The target is a BolA family transcriptional regulator from Pseudomonadota.

Target sequence: MNNDKLISEVKELLSKRFNTTRIEIIDDSENHVGHSGNSGGAHLNLEIVSVDFEGLSRVERHKFIYKCLDGFIPVKIHALKVLALSPSEL

Starting antibody Fv, numbered sequentially along each chain: VH: EVKLEESGGGLVQPGGSMKLSCATSGFDFEFFWVDWVRQSPEKGLEWVAEIRNKDKNYATYYAESVKGRFTISRDDSKRRVYLQMNTLRAEDTGIYYCTGGISRVRIFQYWGQGTLVTVSA VL: DVVMTQTPLSLPVSLGNQASISCRSSQSLLDSKGKNELHWYLQKPGQSPKLLIYKASIRYSGVPDRFSGSGSGTDFTLKISRVEAEDLGVYFCSQGLQRSVTFGSGTKLEIK

In silico complex, binder last:
């Protein structure tokens, strides 16, 4: 299944909810084919850089990102790995 | 797009009361801490009060000059922040901005256009 | 409270020239991670302040690269490499180290 539309929707949503300077999403779904059941949900690796993450812990950043994506997880996005950085950490 | 819009300013006599409102849109208000900052010719820009989000139990903080007289509050369901100002003094005259953001460093990312409060006999 | 001192209070500059604005704090603005909690705002005529540079040197989103910030500890500088008409306004520094945020008195950039 081609996840390009899903990835575009996720990027658009995150860029509206956070003041971002960079969003990269890698589809890692092929490395997880054949796990229990079908290939229903995507496995995505997200890298996001935002000034909104300044002063937030890693846990807080993950919490806010997952809350923004609650319409996608767990059905459309089965697994999400997140690297969330602030510009001051680059 | 993040928007903040202040209302409720006007003319009031010393010792009077006034309630400012800040309407917000275009962001996840549940993540936001919101501050009031005021501006006057005599004192320039001056931080007034802050209210934090639910994760921080809606904690509130005040500048010493307004402590005991001003109360900041928020209504997450309406996406609004309020500043109740009591026992107003001439020194409270200025343009009041609401400002906020997700960031937990003390930067003021988004500002409203401000509402004028004039405390005069 | 931390006192923020800006110089000059008024800065007339010709278009295309460099402008340099100083901000000094009464105590160090370095946080526990070695980052300076010094921020710059621009208030254009008739507008609210807008964040320009944060943590001394990081440009906020949409800020042109002709703006740069430098300095550490107690002594900070904002530079505009080639001043344009849209840069007119009052520049404020602030410290964000303490909850009681304090601002400099402002530097009015005048195009002449």
């Amino acid at each position: 299944m081609n996840n390009d539309k899903l990835i575009s929707e996720v990027k658009e949503l995150l860029s509206k909810r956070f003041n971002t300077t960079r969003i990269e999403i890698i589809d890692d779904s092929e490395n997880h084919v054949g796990h229990s059941g079908n290939s229903g949900g995507a496995h995505l690796n997200l890298e996001i850089v935002s000034v909104d993450f300044e002063g937030l812990s890693r846990v807080e950043r993950h919490k806010f990102i997952y809350k923004c994506l609650d319409g996608f997880i767990p059905v459309k996005i089965h697994a999400l790995k997140v690297l969330a950085l602030s510009p001051s950490e680059l | 797009e993040v928007k903040l819009e202040e209302s409720g300013g006007g003319l009031v006599q010393p010792g009077g009361s006034m309630k400012l409102s800040c309407a917000t849109s275009g962001f996840d208000f549940e993540f936001f801490w919101v501050d009031w900052v005021r501006q006057s010719p005599e004192k320039g820009l001056e931080w007034v009060a802050e209210i934090r989000n639910k994760d921080k139990n809606y904690a509130t903080y005040y500048a010493e000059s307004v402590k005991g007289r001003f109360t900041i509050s928020r209504d997450d369901s309406k996406r609004r922040v309020y500043l109740q100002m009591n026992t107003l003094r001439a020194e409270d005259t200025g343009i009041y901005y609401c400002t906020g953001g997700i960031s937990r460093v003390r930067i003021f990312q988004y500002w409203g256009q401000g509402t004028l409060v004039t405390v005069s006999a | 409270d931390v006192v923020m001192t800006q110089t000059p209070l008024s800065l007339p500059v010709s278009l295309g020239n460099q402008a340099s604005i100083s901000c000094r704090s009464s105590q160090s603005l370095l946080d526990s991670k070695g980052k300076n909690e010094l921020h710059w705002y621009l208030q254009k005529p008739g507008q609210s302040p807008k964040l320009l540079i944060y943590k001394a040197s990081i440009r906020y989103s949409g800020v042109p690269d002709r703006f740069s910030g430098s300095g550490s500890g107690t002594d900070f500088t904002l530079k505009i490499s080639r001043v344009e008409a849209e840069d007119l306004g009052v520049y404020f520094c602030s410290q964000g180290l303490q909850r009681s945020v304090t601002f400099g008195s402002g530097t009015k950039l005048e195009i002449k």

All structures and binding outcomes here are computed predictions, with no measurements behind them.

In the starting design, heavy Asp28 in CDR-H1 forms a salt bridge with target Arg17, and heavy Gln109 in CDR-H3 hydrogen-bonds to target Asp52. How does heavy D28W/Q109Y look for binding?

Promising: predicted binding improves, and this candidate becomes the running best. Trp28 hydrogen-bonds to the backbone of target Arg17 and lies against that residue, Phe18, Phe64, Lys67 and Cys68. Tyr109 rests on target Val51, while heavy Tyr110 takes over the bond to Asp52. Covering a largely nonpolar patch probably outweighs the lost salt bridge, though either mutation could contribute.

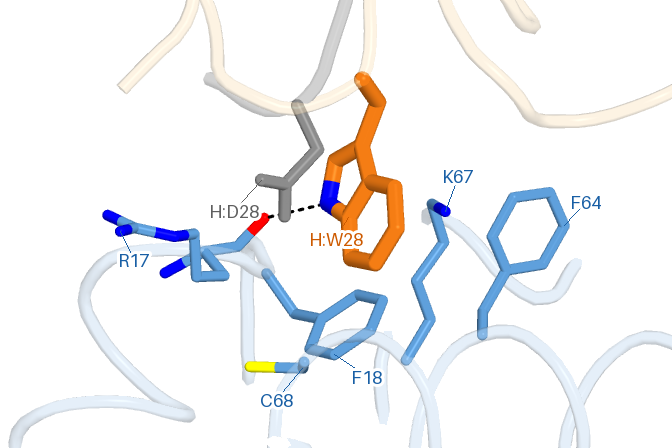
Heavy D28W beside target Arg17, Phe18, Phe64, Lys67 and Cys68, with the old side chain gray, the new one orange and target residues blue. Dashes in these pictures mark polar contacts in a single prediction; a bond that most other predictions lack is treated as absent in the text.

Heavy Phe27 leans on target Arg17, heavy Lys56 in CDR-H2 has no steady contact, and light Ser61 in CDR-L2 hydrogen-bonds to target Asn19. Would heavy F27Y/K56N with light S61K make binding worse or better?

Better, by prediction, and all three mutations carry forward. Tyr27 adds a hydrogen bond to target Arg17, Lys61 reaches the backbone of target Thr20, and light Lys55 gains a salt bridge with target Glu54. Asn56 stays clear of the target. The new polar links may explain the shared gain.

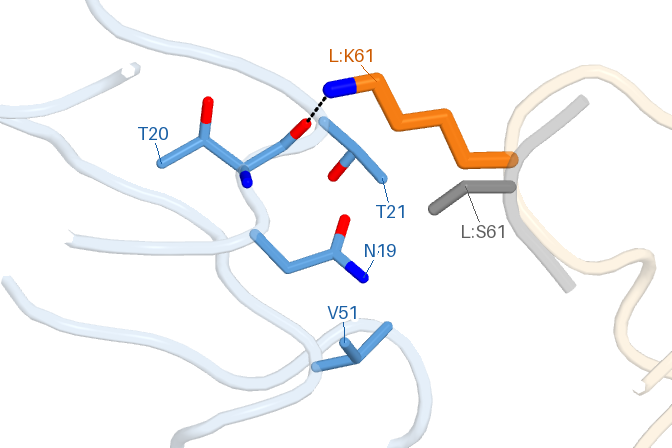
Light S61K near target Asn19, Thr20, Thr21 and Val51.

Heavy Ser103 in CDR-H3 touches target Asp52 and Glu54, and light Lys61 bonds to the target's Thr20 backbone. Can heavy S103M with light K61L out-bind the running best?

No, it is predicted to fall far short. The model cannot place this candidate reliably, so no contacts explain the loss. Both mutations put hydrophobic side chains into polar surroundings, which may be costly.

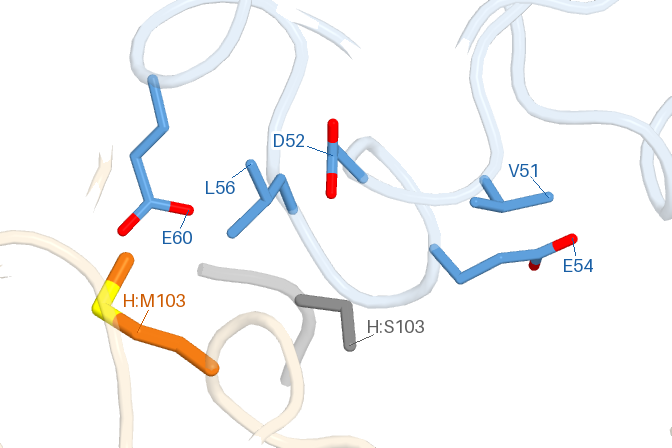
Heavy S103M, laid onto the earlier design's pose, near target Val51, Asp52, Glu54, Leu56 and Glu60.

Heavy Arg104 makes a backbone-to-backbone hydrogen bond with target Glu54 and lies along Gly55 and Leu56. Light Gln98 in CDR-L3 has no lasting contact. Is heavy R104K with light Q98E good or bad news?

Neutral news: predicted binding is about the same, so the running best stays. Lys104 keeps those contacts and adds a salt bridge to target Glu60, while Glu98 remains off the interface. Either long, basic side chain seems to serve at heavy 104.

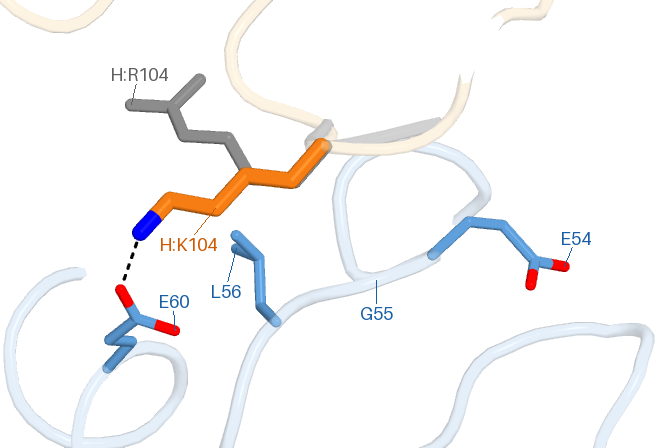
Heavy R104K beside target Glu54, Gly55, Leu56 and Glu60.

Heavy Tyr27 bonds to target Arg17, heavy Phe31 touches target Phe64 and Lys67, and heavy Val105 meets target Glu54. Does heavy Y27I/F31P/V105L strengthen or weaken the complex?

It weakens the modelled complex greatly. Ile27 loses the target, Pro31 keeps only Phe64, and Leu105 extends to target Gly55. Heavy Trp28 and light Lys35 also lose their bonds to the target backbone. Removing the aromatic rings and adding proline may unsettle CDR-H1, and new salt bridges elsewhere do not compensate.

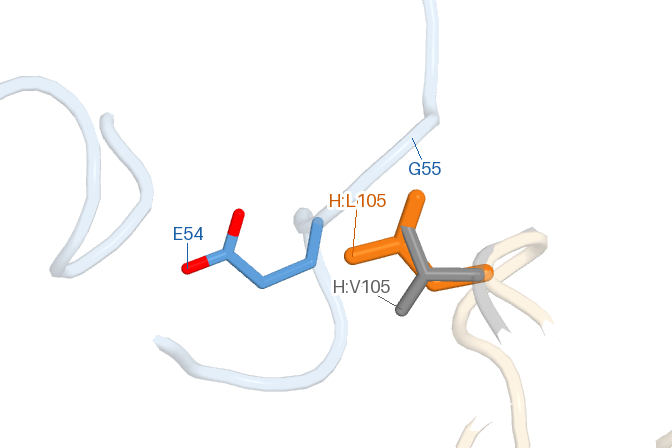
Heavy V105L beside target Glu54 and Gly55.

Heavy Ile102 nestles against target Phe18, Asp52 and Phe64, while heavy Tyr27 holds target Arg17 and heavy Arg104 follows the target's Glu54 loop. After heavy Y27F/I102L/R104A, does the binder bind more or less avidly?

Far less avidly, the prediction says. Phe27 touches target Arg17, Lys67 and Cys68 but makes no hydrogen bond. Leu102 trades target Phe18 for Leu56, and Ala104 loses contact altogether. Since lysine is tolerated at heavy 104, lost side-chain length is a plausible contributor.

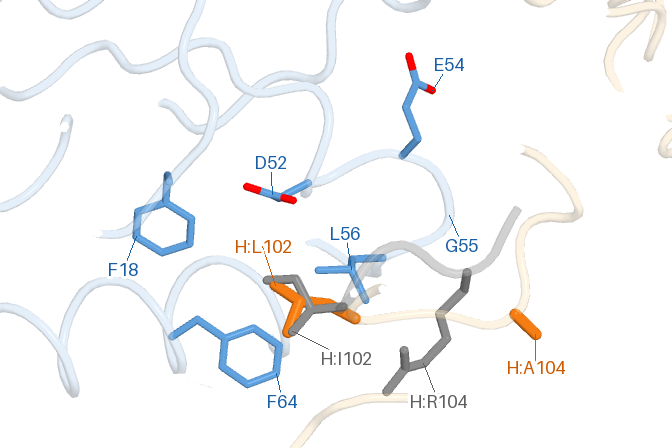
Heavy I102L/R104A near target Phe18, Asp52, Glu54, Gly55, Leu56 and Phe64.

Heavy Tyr27 contacts target Arg17, heavy Ser103 contacts target Asp52 and Glu54, and light Lys61 contacts target Thr20. How does heavy Y27E/S103N with light K61N look?

Unremarkable: predicted binding hardly changes, and the running best stands. Glu27 forms a salt bridge with target Arg17, Asn103 keeps Asp52, and Asn61 hydrogen-bonds to Asn19, Thr21 and the Thr20 backbone. Light Lys55 loses its salt bridge. These polar replacements appear to offer roughly equivalent partnerships.

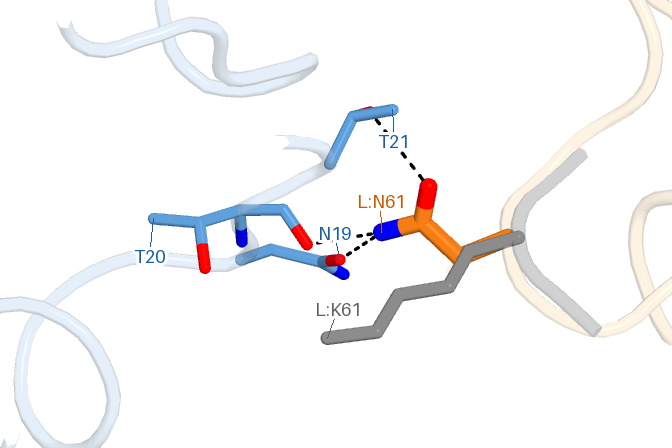
Light K61N beside target Asn19, Thr20 and Thr21.

Heavy Tyr110 by now hydrogen-bonds to target Asn19, and light Ile58 in CDR-L2 rests on target Pro87 and Ser88. Would heavy Y110G with light I58L make binding worse or better?

Neither, in the model, so the pair is left behind. Gly110 makes no contact and Leu58 keeps only Ser88. Heavy Ser103 and Tyr109 gain hydrogen bonds to the target's Glu54 backbone and Asp52, respectively, perhaps offsetting the losses.

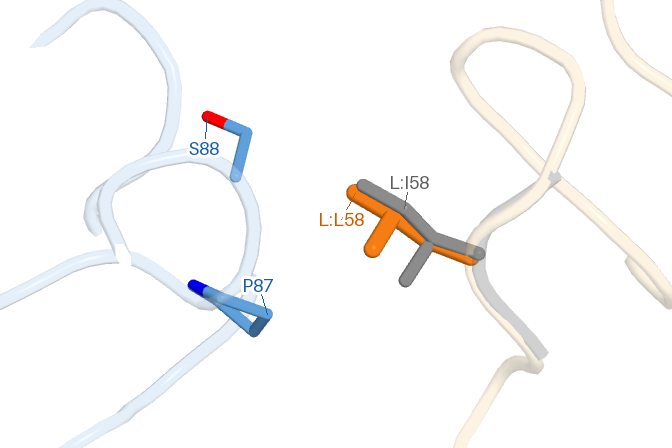
Light I58L near target Pro87 and Ser88.

Light Tyr54, a framework residue, touches target Val51 and hydrogen-bonds to target Glu54. Light Lys61 bonds to target Thr20. Can light Y54R/K61L out-bind the running best?

No, its computed binding is much poorer. Arg54 pairs with target Glu54 and reaches Pro87 and Ser88, but leaves Val51. Leu61 only grazes the target's Asn19 to Thr21 stretch, and light Lys35 and Lys55 lose their contacts. Arginine may disturb these positively charged neighbors, while leucine has no side-chain hydrogen bond to offer.

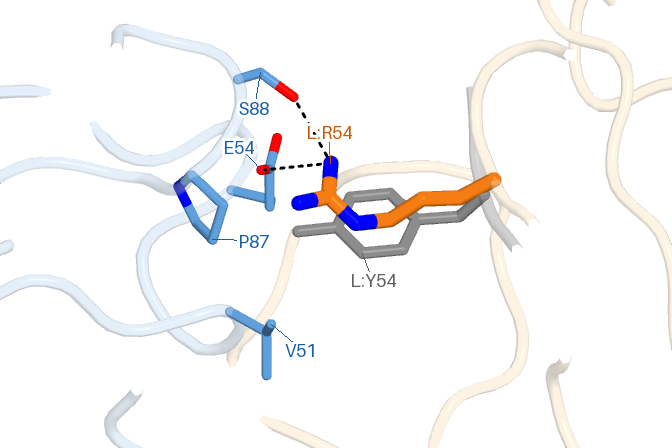
Light Y54R near target Val51, Glu54, Pro87 and Ser88.

Heavy Tyr27 engages target Arg17, and heavy Ile102 sits against target Phe18, Asp52 and Phe64. Is heavy Y27A/I102R good or bad news?

Very bad news for predicted binding, and no dependable pose emerges. Chemistry suggests that arginine fits poorly against the phenylalanines, even with Asp52 nearby, and that alanine is too short to engage Arg17.

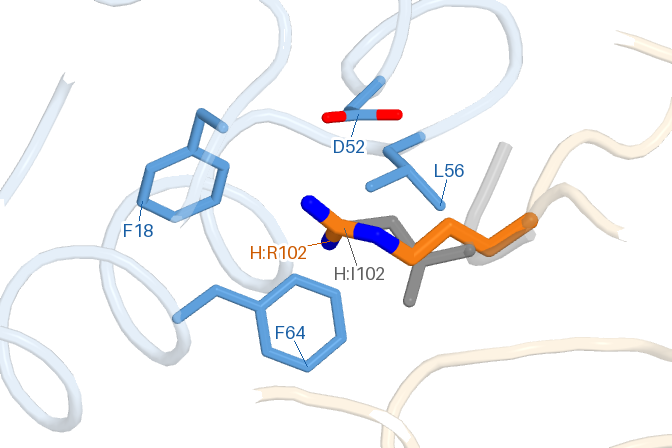
Heavy I102R near target Phe18, Asp52, Leu56 and Phe64.

Heavy Ser103 touches target Asp52 and Glu54, while heavy Ile107, also in CDR-H3, has no steady contact. Does heavy S103T/I107L strengthen or weaken the complex?

It strengthens the predicted complex, giving a new running best. Thr103 hydrogen-bonds to the backbone of target Glu54, and Leu107 just brushes target Val51. Heavy Tyr109 gains a bond to target Asp52, and light Lys61 settles against target Thr20 and Thr21. Threonine keeps a hydroxyl and may steady the loop through its branching, though its share is unresolved.

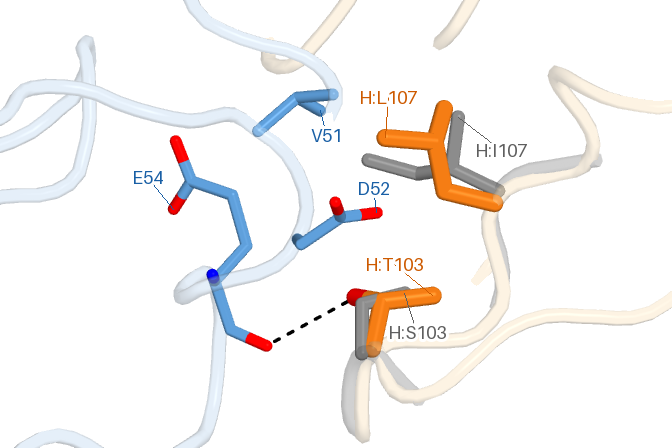
Heavy S103T/I107L near target Val51, Asp52 and Glu54.

Heavy Leu107 skims target Val51, and light Ile58 lies on target Pro87 and Ser88. After heavy L107Q with light I58Y, is binding more or less avid?

Much less avid, the model suggests. Gln107 scarcely reaches target Glu54, and Tyr58 keeps only Ser88. Light Tyr54 loses its Val51 contact and its bond to Glu54. Losing Pro87 is tolerated with leucine at light 58, so the ring's bulk or the polar glutamine seems a likelier cause.

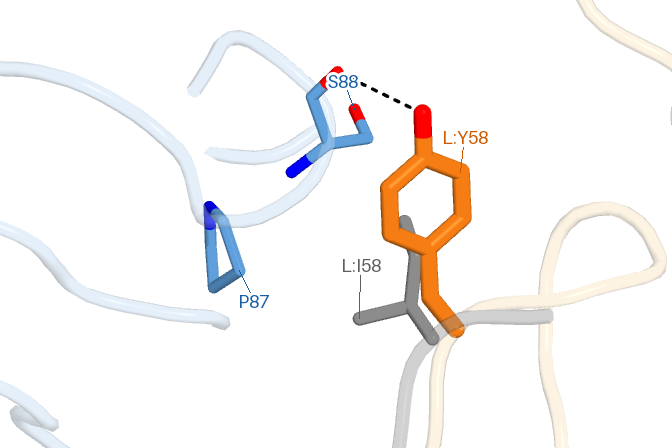
Light I58Y near target Pro87 and Ser88.

Heavy Tyr27 hydrogen-bonds to target Arg17, while heavy Tyr109 covers target Val51 and bonds to Asp52. How does heavy Y27F/Y109Q look?

Poor: predicted binding deteriorates. Phe27 touches Arg17 without the hydrogen bond, and Gln109 keeps Asp52 but leaves Val51. Heavy Tyr110 also loses its bond to target Asn19. Tyrosine may suit both sites because it supplies a ring and a hydroxyl together.

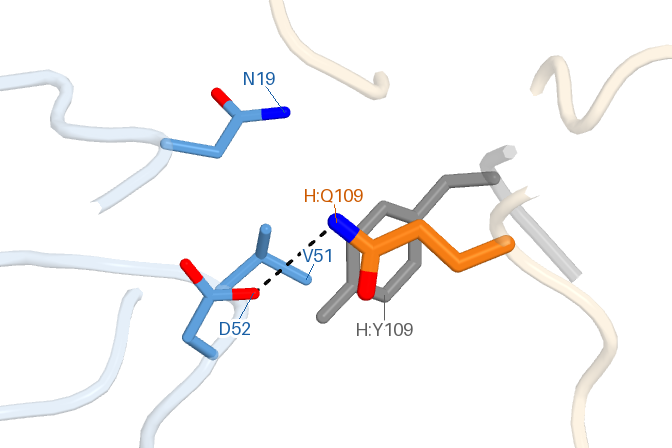
Heavy Y109Q near target Asn19, Val51 and Asp52.

Heavy Thr103 bonds to the backbone of target Glu54, and light Tyr60 in CDR-L2 touches and hydrogen-bonds to target Asn19. Would heavy T103M with light Y60W make binding worse or better?

Worse, as computed. Met103 lies against target Val51 and Glu54, and Trp60 also meets Val51, displacing contact there away from heavy Tyr109. Both original hydrogen bonds vanish, and nonpolar contact apparently cannot replace them.

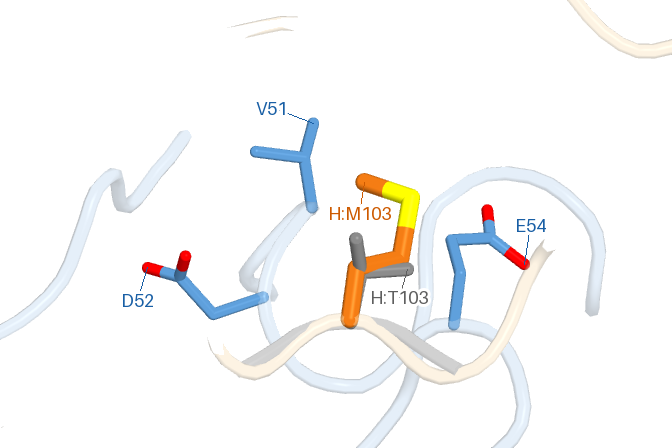
Heavy T103M near target Val51, Asp52 and Glu54.

Heavy Tyr27 bonds to target Arg17, and heavy Trp28 spans the target patch from Arg17 and Phe18 to Phe64, Lys67 and Cys68. Can heavy Y27F/W28D out-bind the running best?

No, it falls short in the prediction. Asp28 regains its salt bridge with Arg17 but leaves the rest of the patch, and Phe27 loses contact. This suggests that broad aromatic coverage is worth more here than a charge pair.

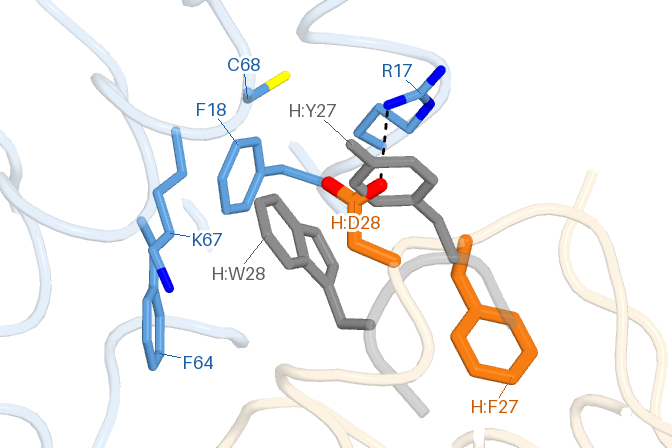
Heavy Y27F/W28D near target Arg17, Phe18, Phe64, Lys67 and Cys68.

Light Lys55 in CDR-L2 pairs with target Glu54 and touches Ser88, while light Tyr60 bonds to target Asn19. Is light K55H/Y60L good or bad news?

Bad news: predicted binding suffers. His55 hydrogen-bonds to Ser88 but gives up the salt bridge, and Leu60 leaves Asn19 for target Val51. That bridge is also absent in candidates that tie, so the loss of Tyr60 may matter more.

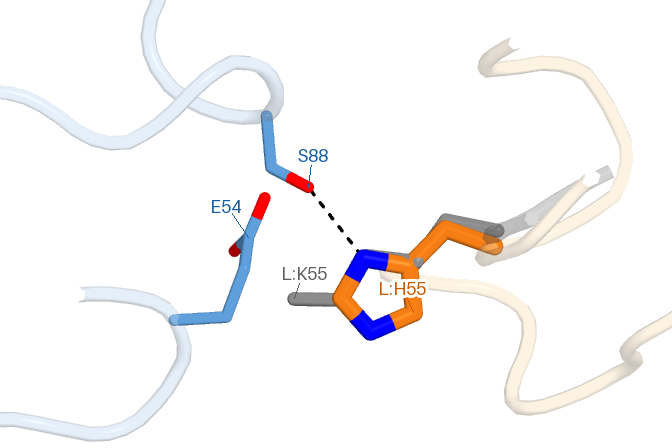
Light K55H near target Glu54 and Ser88.

Heavy Ile102 contacts target Phe18, Asp52 and Phe64, and heavy Leu107 lightly touches target Val51. Does heavy I102L/L107Q strengthen or weaken the complex?

It weakens the computed complex. Leu102 keeps the same partners, Gln107 has none, and light Lys55 loses its salt bridge. These small contact changes do not clearly explain the decline, though loop shape may be involved.

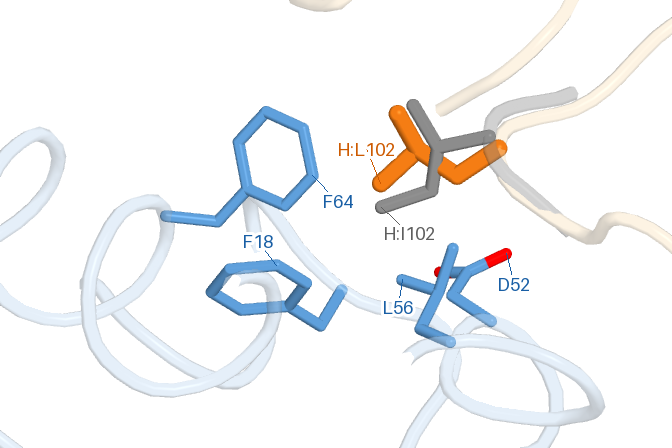
Heavy I102L near target Phe18, Asp52, Leu56 and Phe64.

The best design overall carries heavy F27Y/D28W/K56N/S103T/I107L/Q109Y and light S61K. It is predicted to bind far better than the start, with a confidently modelled interface.

Final sequence: VH: EVKLEESGGGLVQPGGSMKLSCATSGYWFEFFWVDWVRQSPEKGLEWVAEIRNKDNNYATYYAESVKGRFTISRDDSKRRVYLQMNTLRAEDTGIYYCTGGITRVRLFYYWGQGTLVTVSA VL: DVVMTQTPLSLPVSLGNQASISCRSSQSLLDSKGKNELHWYLQKPGQSPKLLIYKASIRYKGVPDRFSGSGSGTDFTLKISRVEAEDLGVYFCSQGLQRSVTFGSGTKLEIK

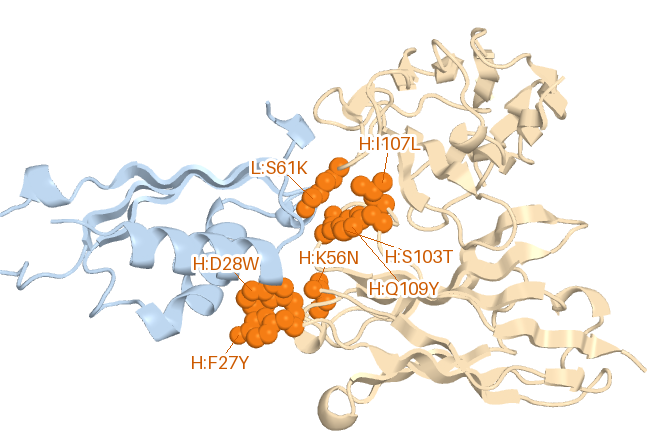
The final complex, with the target pale blue, the binder pale orange and side chains that differ from the start as orange spheres.

The predictions favor hydrophobic coverage of the target patch around Phe18 and Phe64, supplied by heavy Trp28, Phe31 and Ile102. Beside it, target Arg17 suits a polar partner at heavy 27, either tyrosine or perhaps glutamate. Along the target's Val51 to Leu56 stretch, they favor a small polar residue at heavy 103, a long basic one at heavy 104, and tyrosines at heavy 109 and light 54. The target's Asn19 to Thr21 edge suits hydrogen-bonding side chains at light 60 and 61, while Pro87 and Ser88 suit a moderate aliphatic residue at light 58.

Because the mutations come in groups, the cautions are inferences. The predictions argue against stripping aromatic rings from CDR-H1, replacing heavy Ile102, shortening heavy 104, and putting glutamine at heavy 107 or a bulky ring at light 58. They also disfavor trading the polar groups at heavy 103 and light 60 and 61 for hydrophobic bulk, or giving up an aromatic contact merely to gain a salt bridge.